# Nanobody variants against a DUF2493 domain-containing protein

The target is a DUF2493 domain-containing protein: MRVLICAGRYYADSRLCRRVLEAFQRLHEVRVVIHGGSQFLGAHIEDWARETGAHIVRYPPNWQLHGKHAERLRNSFMLADSRPDIVLALPGGEDTEELLAQARVRGIQTLSVDAQ

The starting nanobody, numbered sequentially along its chain, is: QVQLVESGGGMVQPGGSLRLSCAASGFIFSDYDMSWVRRAPGKGPEWVSTITWDSDIIYYADSVKGRFTISRDNAKNTLYLQMNSLKPEDTALYYCARNPLKSAKPPGPMHWGQGTQVTVSS

Modelled complex:
Amino acid sequence: MRVLICAGRYYADSRLCRRVLEAFQRLHEVRVVIHGGSQFLGAHIEDWARETGAHIVRYPPNWQLHGKHAERLRNSFMLADSRPDIVLALPGGEDTEELLAQARVRGIQTLSVDAQ
Amino acid sequence: QVQLVESGGGMVQPGGSLRLSCAASGFIFSDYDMSWVRRAPGKGPEWVSTITWDSDIIYYADSVKGRFTISRDNAKNTLYLQMNSLKPEDTALYYCARNPLKSAKPPGPMHWGQGTQVTVSS
């Protein structure tokens, strides 16, 4: 399964992120992890992918080239190029709403996560 | 032998509510993550929600988030789905499913109940 993981720009709870990923791995065999290169969480997602043997695909925004449009343009390209089976949205992420809207338009299943 | 028996389905108007239950037996319920899956007429199965064995992590399909609530009672071996603000597109056969243990070698198959019908129509 190809999983796109998204979170708010400043989401940094790596322990919750790991718990979510571990739980998701029990549901589905994760072969490819796709993410947008979050400064706070991206390294933890990639560490988890390496530990589990999943392939990593990163899509950082090009702020220098695209300025305030960088995330929207990255989201469009990321969804088209990586073709995720599922988009997994970590908690608290209003920053991710544009990505989720694009995924819905493309018919890609999106899952939201609650944690206790 | 694993048994999963769904109940609580029925016909409701748009905006209505239903509570589904799934009685589990034949296995240690508290060892397994559990899911609700639905199949609309003429469509393949759609994953609705999953709850971990300890209720620590819950996943929802985006289309049901904020309207549906999954829960479990490990003492009663029962899985629940509270469905509020029902829409015609929620019309489907709803299945209780036991997710396989990934740590098992080999992993066991996913087990399904018989399903309970939910129909949302005016």

All structures and outcomes here are computational predictions that have not been tested by experiment.

## CDR2 and CDR3 along the target helix

Round 1 makes the change Y59N in CDR2. The binder's Tyr59 lies against target Val20, Ala23, Phe24, Leu27, Leu88 and Val113, and hydrogen-bonds to the backbone of Val20 and Phe24. Predicted affinity is far lower than for the starting design, which remains the current lead. The variant has no reliable placement, probably because asparagine is too small and polar for this hydrophobic patch.

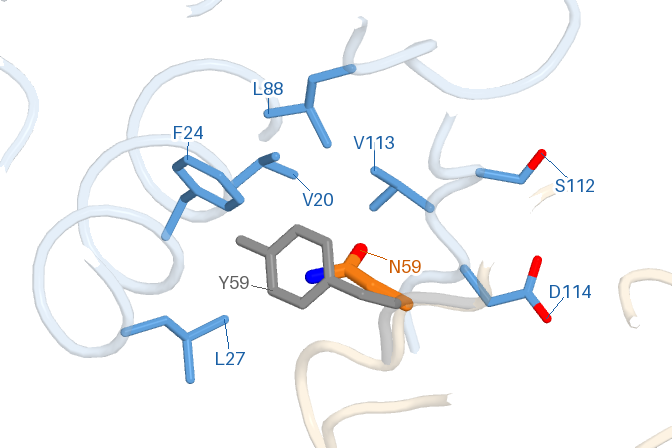
Y59N is overlaid on the earlier pose, with the old side chain gray, the new one orange, and target residues including Val20, Phe24 and Val113 blue. Only one of the repeated predictions is pictured each time, with dashes for its possible hydrogen bonds; the text goes by what most predictions agree on, which may be fewer bonds.

Round 2 tries D56E, also in CDR2. Asp56 forms a salt bridge with target Arg19 and a backbone hydrogen bond with target Gln116. The calculation disfavors the change and leaves the pose uncertain. Glutamate keeps the charge, so charge alone does not seem to decide what fits here.

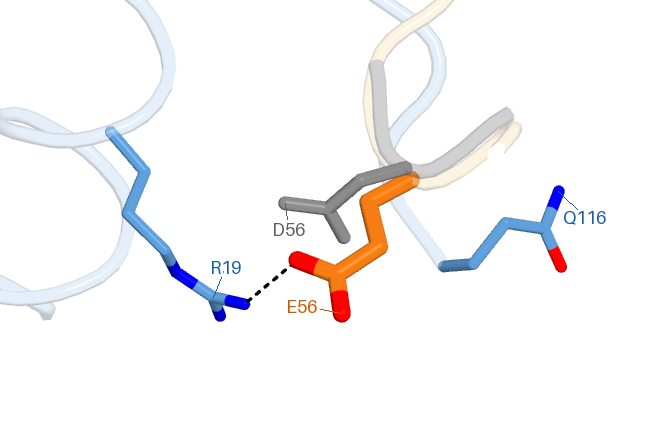
D56E is shown with target Arg19 and Gln116.

In round 3, K102P replaces a CDR3 lysine that rests against target Arg26. Predicted affinity drops sharply, and no dependable complex emerges. Proline restricts the backbone, so the cost may lie in the loop's shape more than in the lost contact.

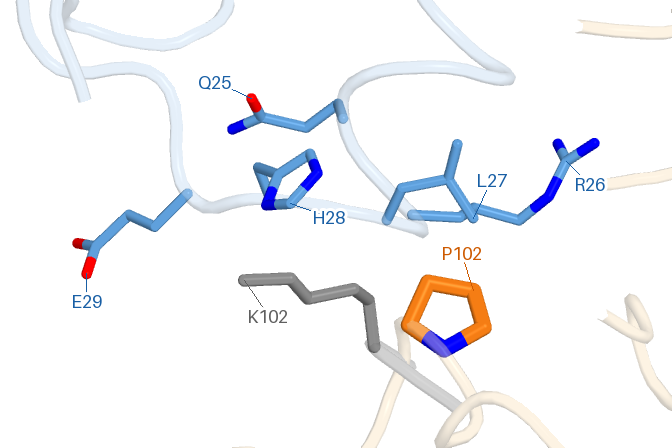
K102P appears beside target residues Gln25 to Glu29.

Round 4 introduces D56H at the aspartate that pairs with target Arg19 and Gln116. This variant is disfavored. Its contacts cannot be assigned with confidence, which leaves the cause open.

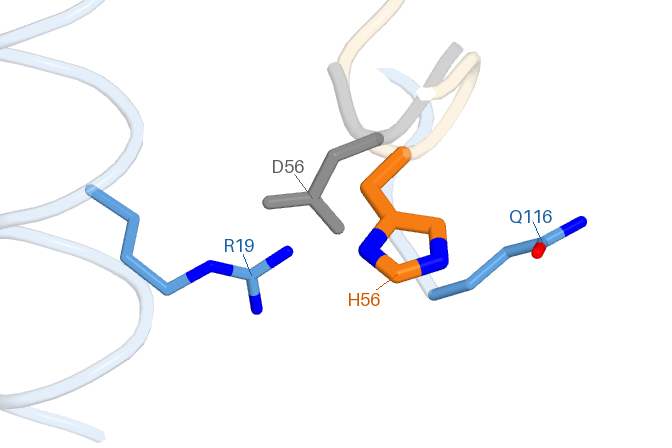
D56H is drawn with target Arg19 and Gln116.

Round 5 combines T50Y and I57Y in CDR2. Thr50 touches target Leu27, while Ile57 sits on Arg19, Val20 and Ala23 of the same helix. The pair is strongly disfavored and yields no convincing pose. Two added rings may crowd the helix, although their effects cannot be separated.

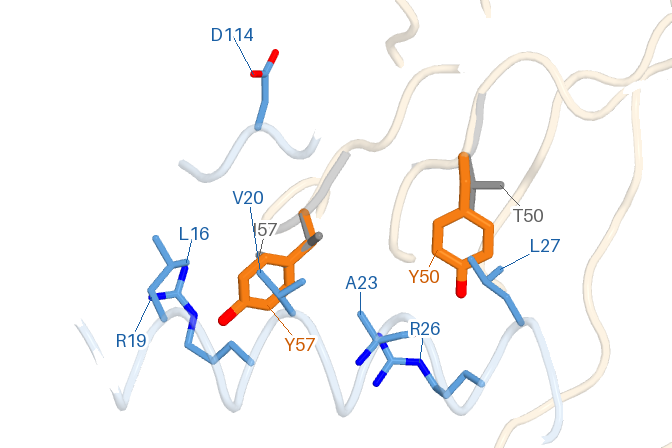
T50Y and I57Y are overlaid on the earlier pose near target Arg19, Val20, Ala23 and Leu27.

Round 6 alters only the helix-facing Ile57, with I57M. Predicted affinity is much lower, and the binder's placement is unclear. Since methionine is also hydrophobic, the compact, branched shape of isoleucine probably matters.

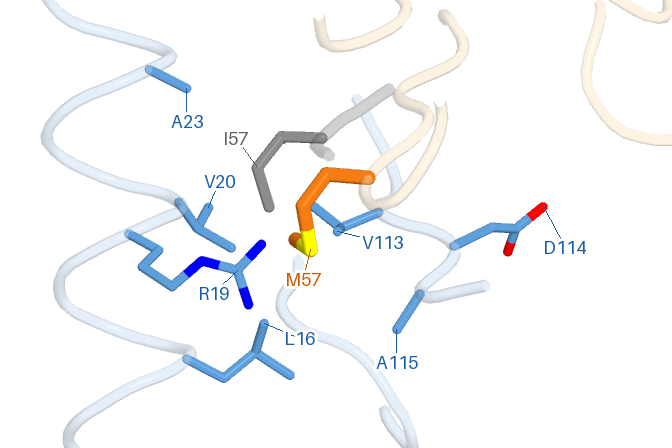
I57M is shown near target Arg19, Val20 and Ala23.

Round 7 pairs T52E with I58K in CDR2. Thr52 grazes target Ala23 and Arg26, and Ile58 shares a backbone hydrogen bond with target Asp114. The calculation heavily disfavors the combination. Each new charge has an opposite charge nearby on the target, yet no reliable pose results, and the contacts do not reveal why.

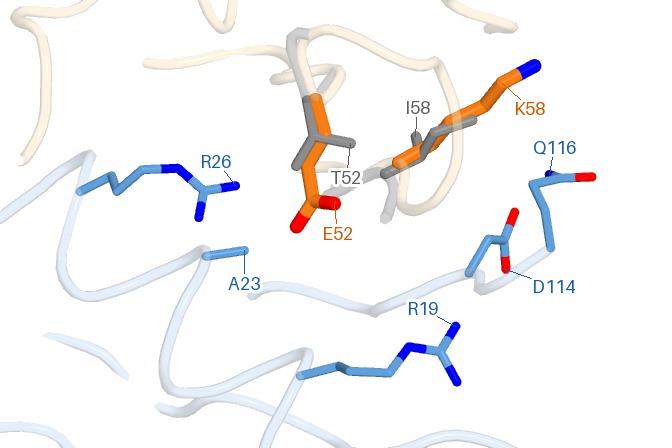
T52E and I58K are overlaid on the earlier pose with target Ala23, Arg26 and Asp114.

Round 8 makes S35T and D56I. Ser35 of CDR1 only brushes target Leu27, whereas Asp56 holds the salt bridge to target Arg19. Predicted affinity is far lower. With the pose uncertain, neither change can be singled out.

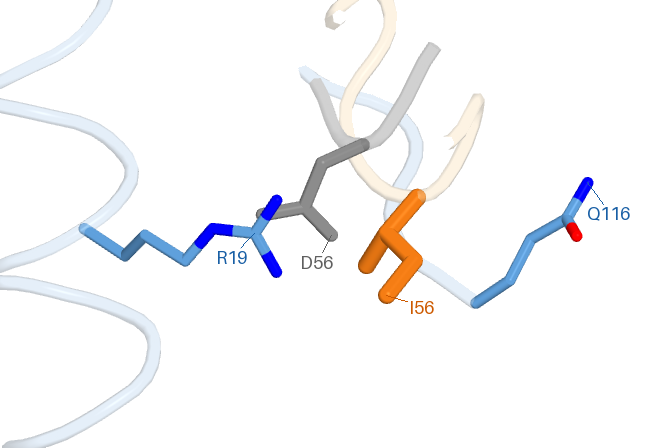
D56I is shown beside target Arg19 and Gln116.

## The contacts with target Leu27 and Arg19

Round 9 tests N99M in CDR3, where Asn99 leans on target Leu27. The change is strongly disfavored, with no well-defined complex. Methionine ordinarily suits a leucine neighbor, but there may be too little room for its longer side chain.

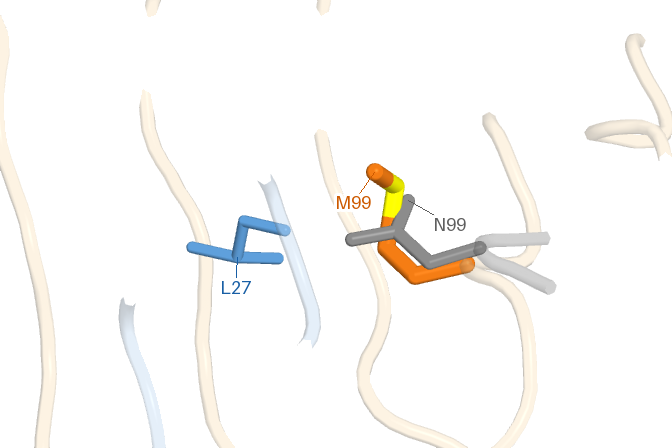
N99M is drawn with target Leu27.

In round 10, D56F puts an aromatic ring in place of the aspartate bridging to target Arg19. Predicted affinity is about the same, so the starting design stays the current lead. Phe56 lies against target Leu16, Arg19 and Gln116 and keeps the backbone bond to Gln116. Meanwhile, binder Asp54 takes up a salt bridge with Arg19, and binder Ile58 meets Gln116. These contacts plausibly offset the loss of aspartate in a way that glutamate and histidine do not.

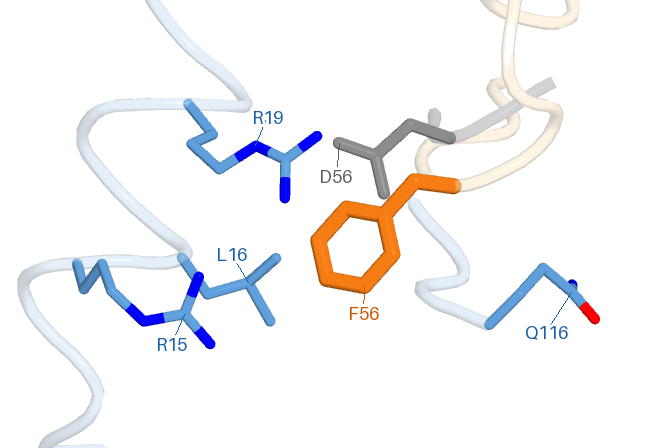
D56F appears among target Arg15, Leu16, Arg19 and Gln116.

Round 11, N99G, removes the asparagine side chain that touches target Leu27. The calculation favors this variant, and it becomes the current lead. Gly99 makes no lasting contact itself, but binder Pro100 now meets target Arg26 and Leu27, and binder Pro107 reaches Leu27. The binder's Lys102 leaves Arg26. Taken with the methionine result, this suggests that less bulk at position 99 lets CDR3 settle against the helix.

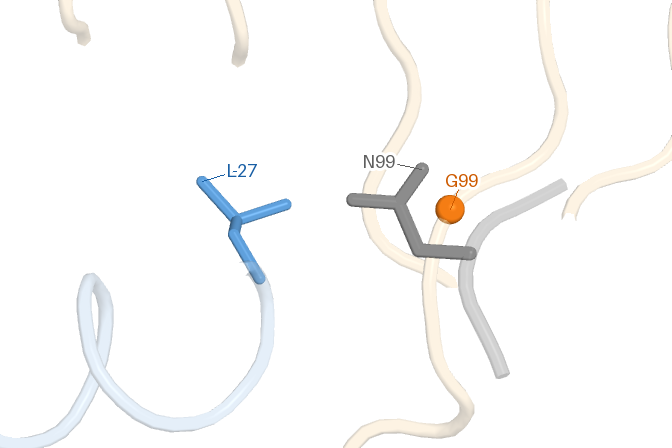
N99G is shown next to target Leu27.

## The paired strands and their surroundings

Round 12 adds Y59R to the current lead, which now carries N99G. Tyr59 covers the target patch around Val20, Leu88 and Val113. Predicted affinity falls steeply, and the binder cannot be placed reliably. Burying a charge among nonpolar side chains is the likely penalty.

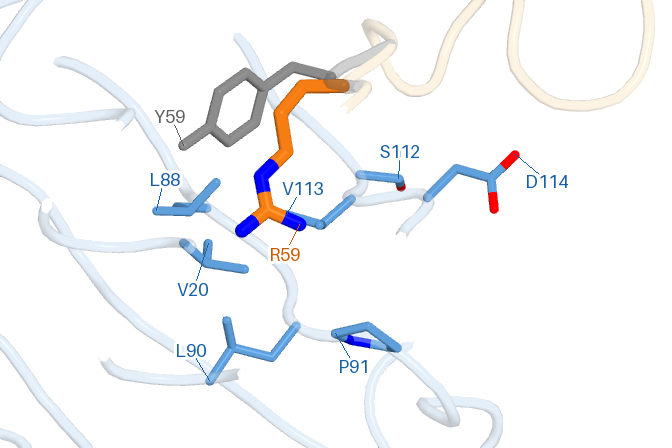
Y59R is overlaid on the earlier pose near target Val20, Leu88 and Val113.

Round 13 tries I58N. In the current lead, Ile58 both touches target Asp114 and bonds to its backbone. The calculation shows no real preference, and the change is not kept. Asn58 retains the hydrogen bond without the packing, while binder Asp56 regains its backbone bond to target Gln116 and binder Ile57 loses target Ala23. Position 58 seems to contribute mainly through its backbone.

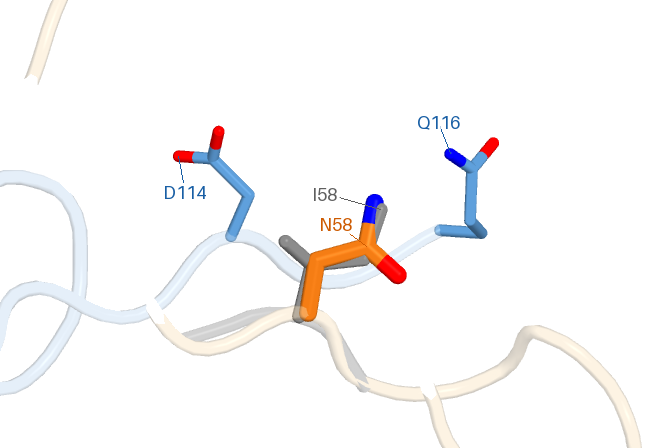
I58N is drawn with target Asp114 and Gln116.

In round 14, P107S replaces the CDR3 proline lying on target Leu27, His28 and Glu29. Predicted affinity is essentially unchanged, and the current lead keeps proline. Ser107 has no persistent contact, while binder Asp56 again bonds to the backbone of target Gln116. The proline's packing may be modest in value or readily offset.

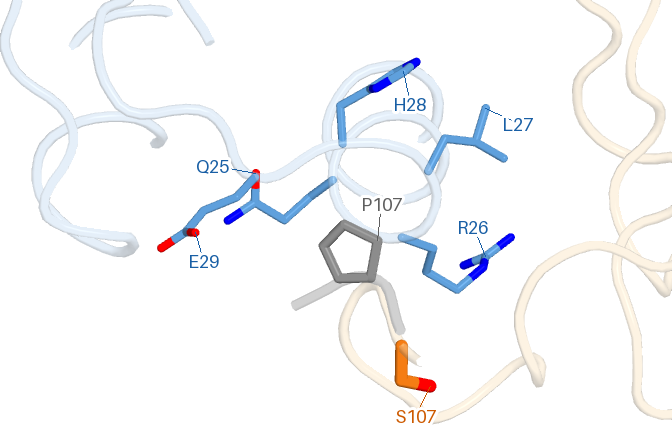
P107S is shown near target Leu27, His28 and Glu29.

Round 15 joins S35D to Y59S. Ser35 lies at the edge of target Leu27, and Tyr59 spans the hydrophobic patch. The pair is strongly disfavored, leaving no trustworthy pose. Loss of the ring would fit the earlier results at position 59, but the new aspartate could also contribute.

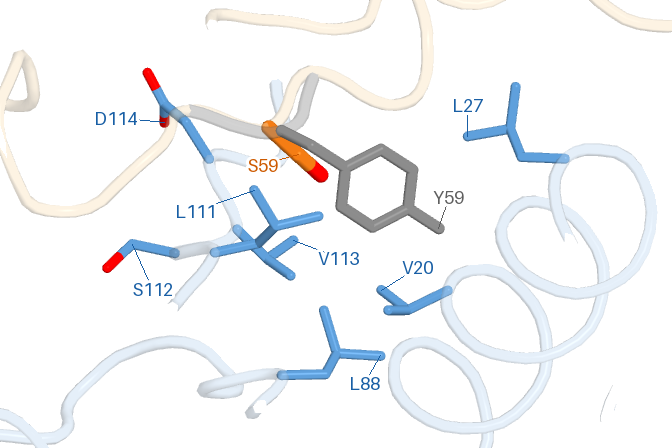
Y59S is overlaid on the earlier pose among target Val20, Leu27, Leu88 and Val113.

Round 16 makes Y59V, exchanging the same ring and its hydrogen bonds to the target backbone for a small hydrophobic group. Predicted affinity is lower, and the current lead stands. Val59 reaches only target Leu111, although binder Asp54 gains a salt bridge to target Arg19 and binder Asp56 a backbone bond to target Gln116. The loss is milder than with asparagine or arginine, suggesting that nonpolar character helps but cannot replace tyrosine's reach.

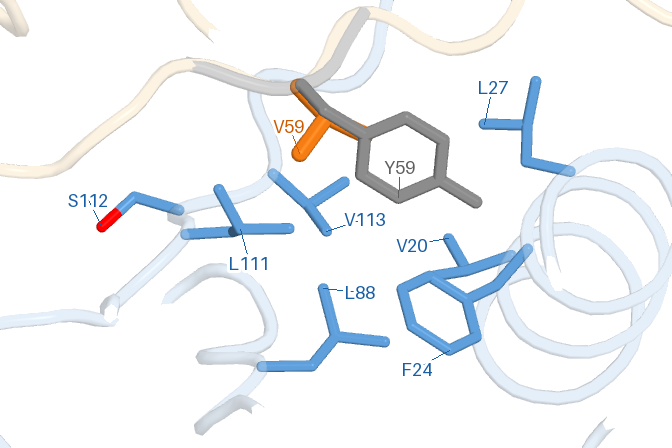
Y59V appears with target Val20, Phe24, Leu111 and Val113.

## CDR3 beside target Arg26

Round 17 tests P100G at the proline that contacts target Arg26 and Leu27. Predicted affinity is higher, and the current lead now carries both N99G and P100G. Gly100 only skims Arg26, so direct contacts do not explain the gain. Adjacent glycines may allow a less strained loop.

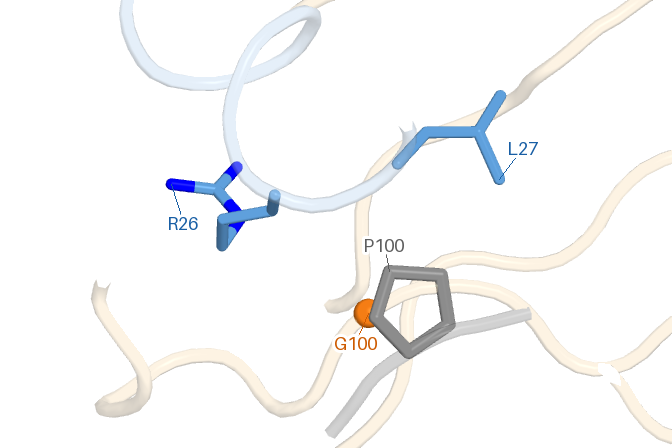
P100G is shown with target Arg26 and Leu27.

Round 18 combines S103G and P106R, at two CDR3 positions with no consistent target contact. The calculation favors the pair, and both changes are kept. Gly103 lightly touches target Arg26, and Arg106 brushes target Gln25 and Arg26. Between them, binder Ala104 now rests on Arg26, and binder Lys105 makes a backbone hydrogen bond to Gln25. The benefit may come from repositioning these neighbors, but it cannot be credited to either change alone.

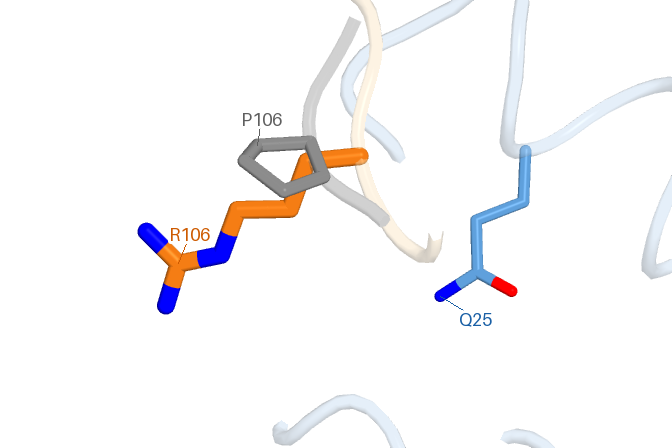
P106R is drawn beside target Gln25.

## The interface as a whole

The best design carries N99G, P100G, S103G and P106R, with a confidently modelled interface and far higher predicted affinity than the start. Its sequence is: QVQLVESGGGMVQPGGSLRLSCAASGFIFSDYDMSWVRRAPGKGPEWVSTITWDSDIIYYADSVKGRFTISRDNAKNTLYLQMNSLKPEDTALYYCARGGLKGAKRPGPMHWGQGTQVTVSS

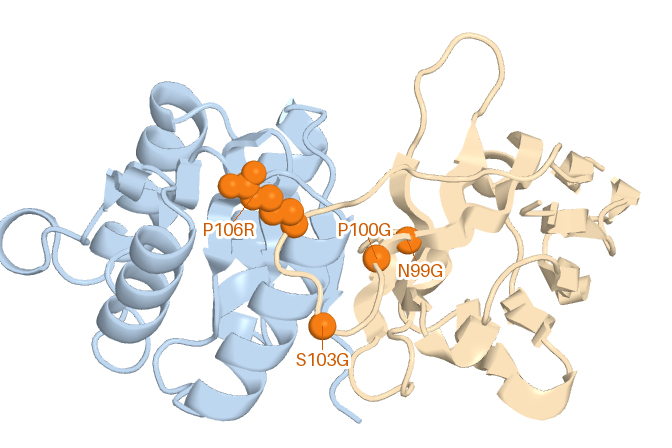
The final complex shows the target in pale blue and the binder in pale orange, with side chains that differ from the start as orange spheres.

The predictions favor a binder that pairs with the target's strand while covering the adjacent helix. Binder Ile58, Tyr60 and Asp62 make backbone hydrogen bonds to target Asp114, Ser112 and Thr110, respectively. Binder Asp33, Asp56 and Asp62 form salt bridges with target Arg26, Arg19 and Arg104, and framework Trp47 lies on target Leu27 and His28. Of these binder positions, only 56 and 58 are varied: aspartate and phenylalanine do about equally well at 56, as do isoleucine and asparagine at 58.

The calculation prefers branched, hydrophobic isoleucine at binder position 57 and aromatic tyrosine at 59, which in the final model contacts target Leu111 and Val113. In CDR3 it favors glycine at 99 and 100, together with the Gly103 and Arg106 pair, apparently so that the loop can fit against target Gln25 to Glu29. On the same evidence, the changes to avoid are small or charged replacements for Tyr59, methionine at 57 or 99, glutamate or histidine at 56, and proline at 102.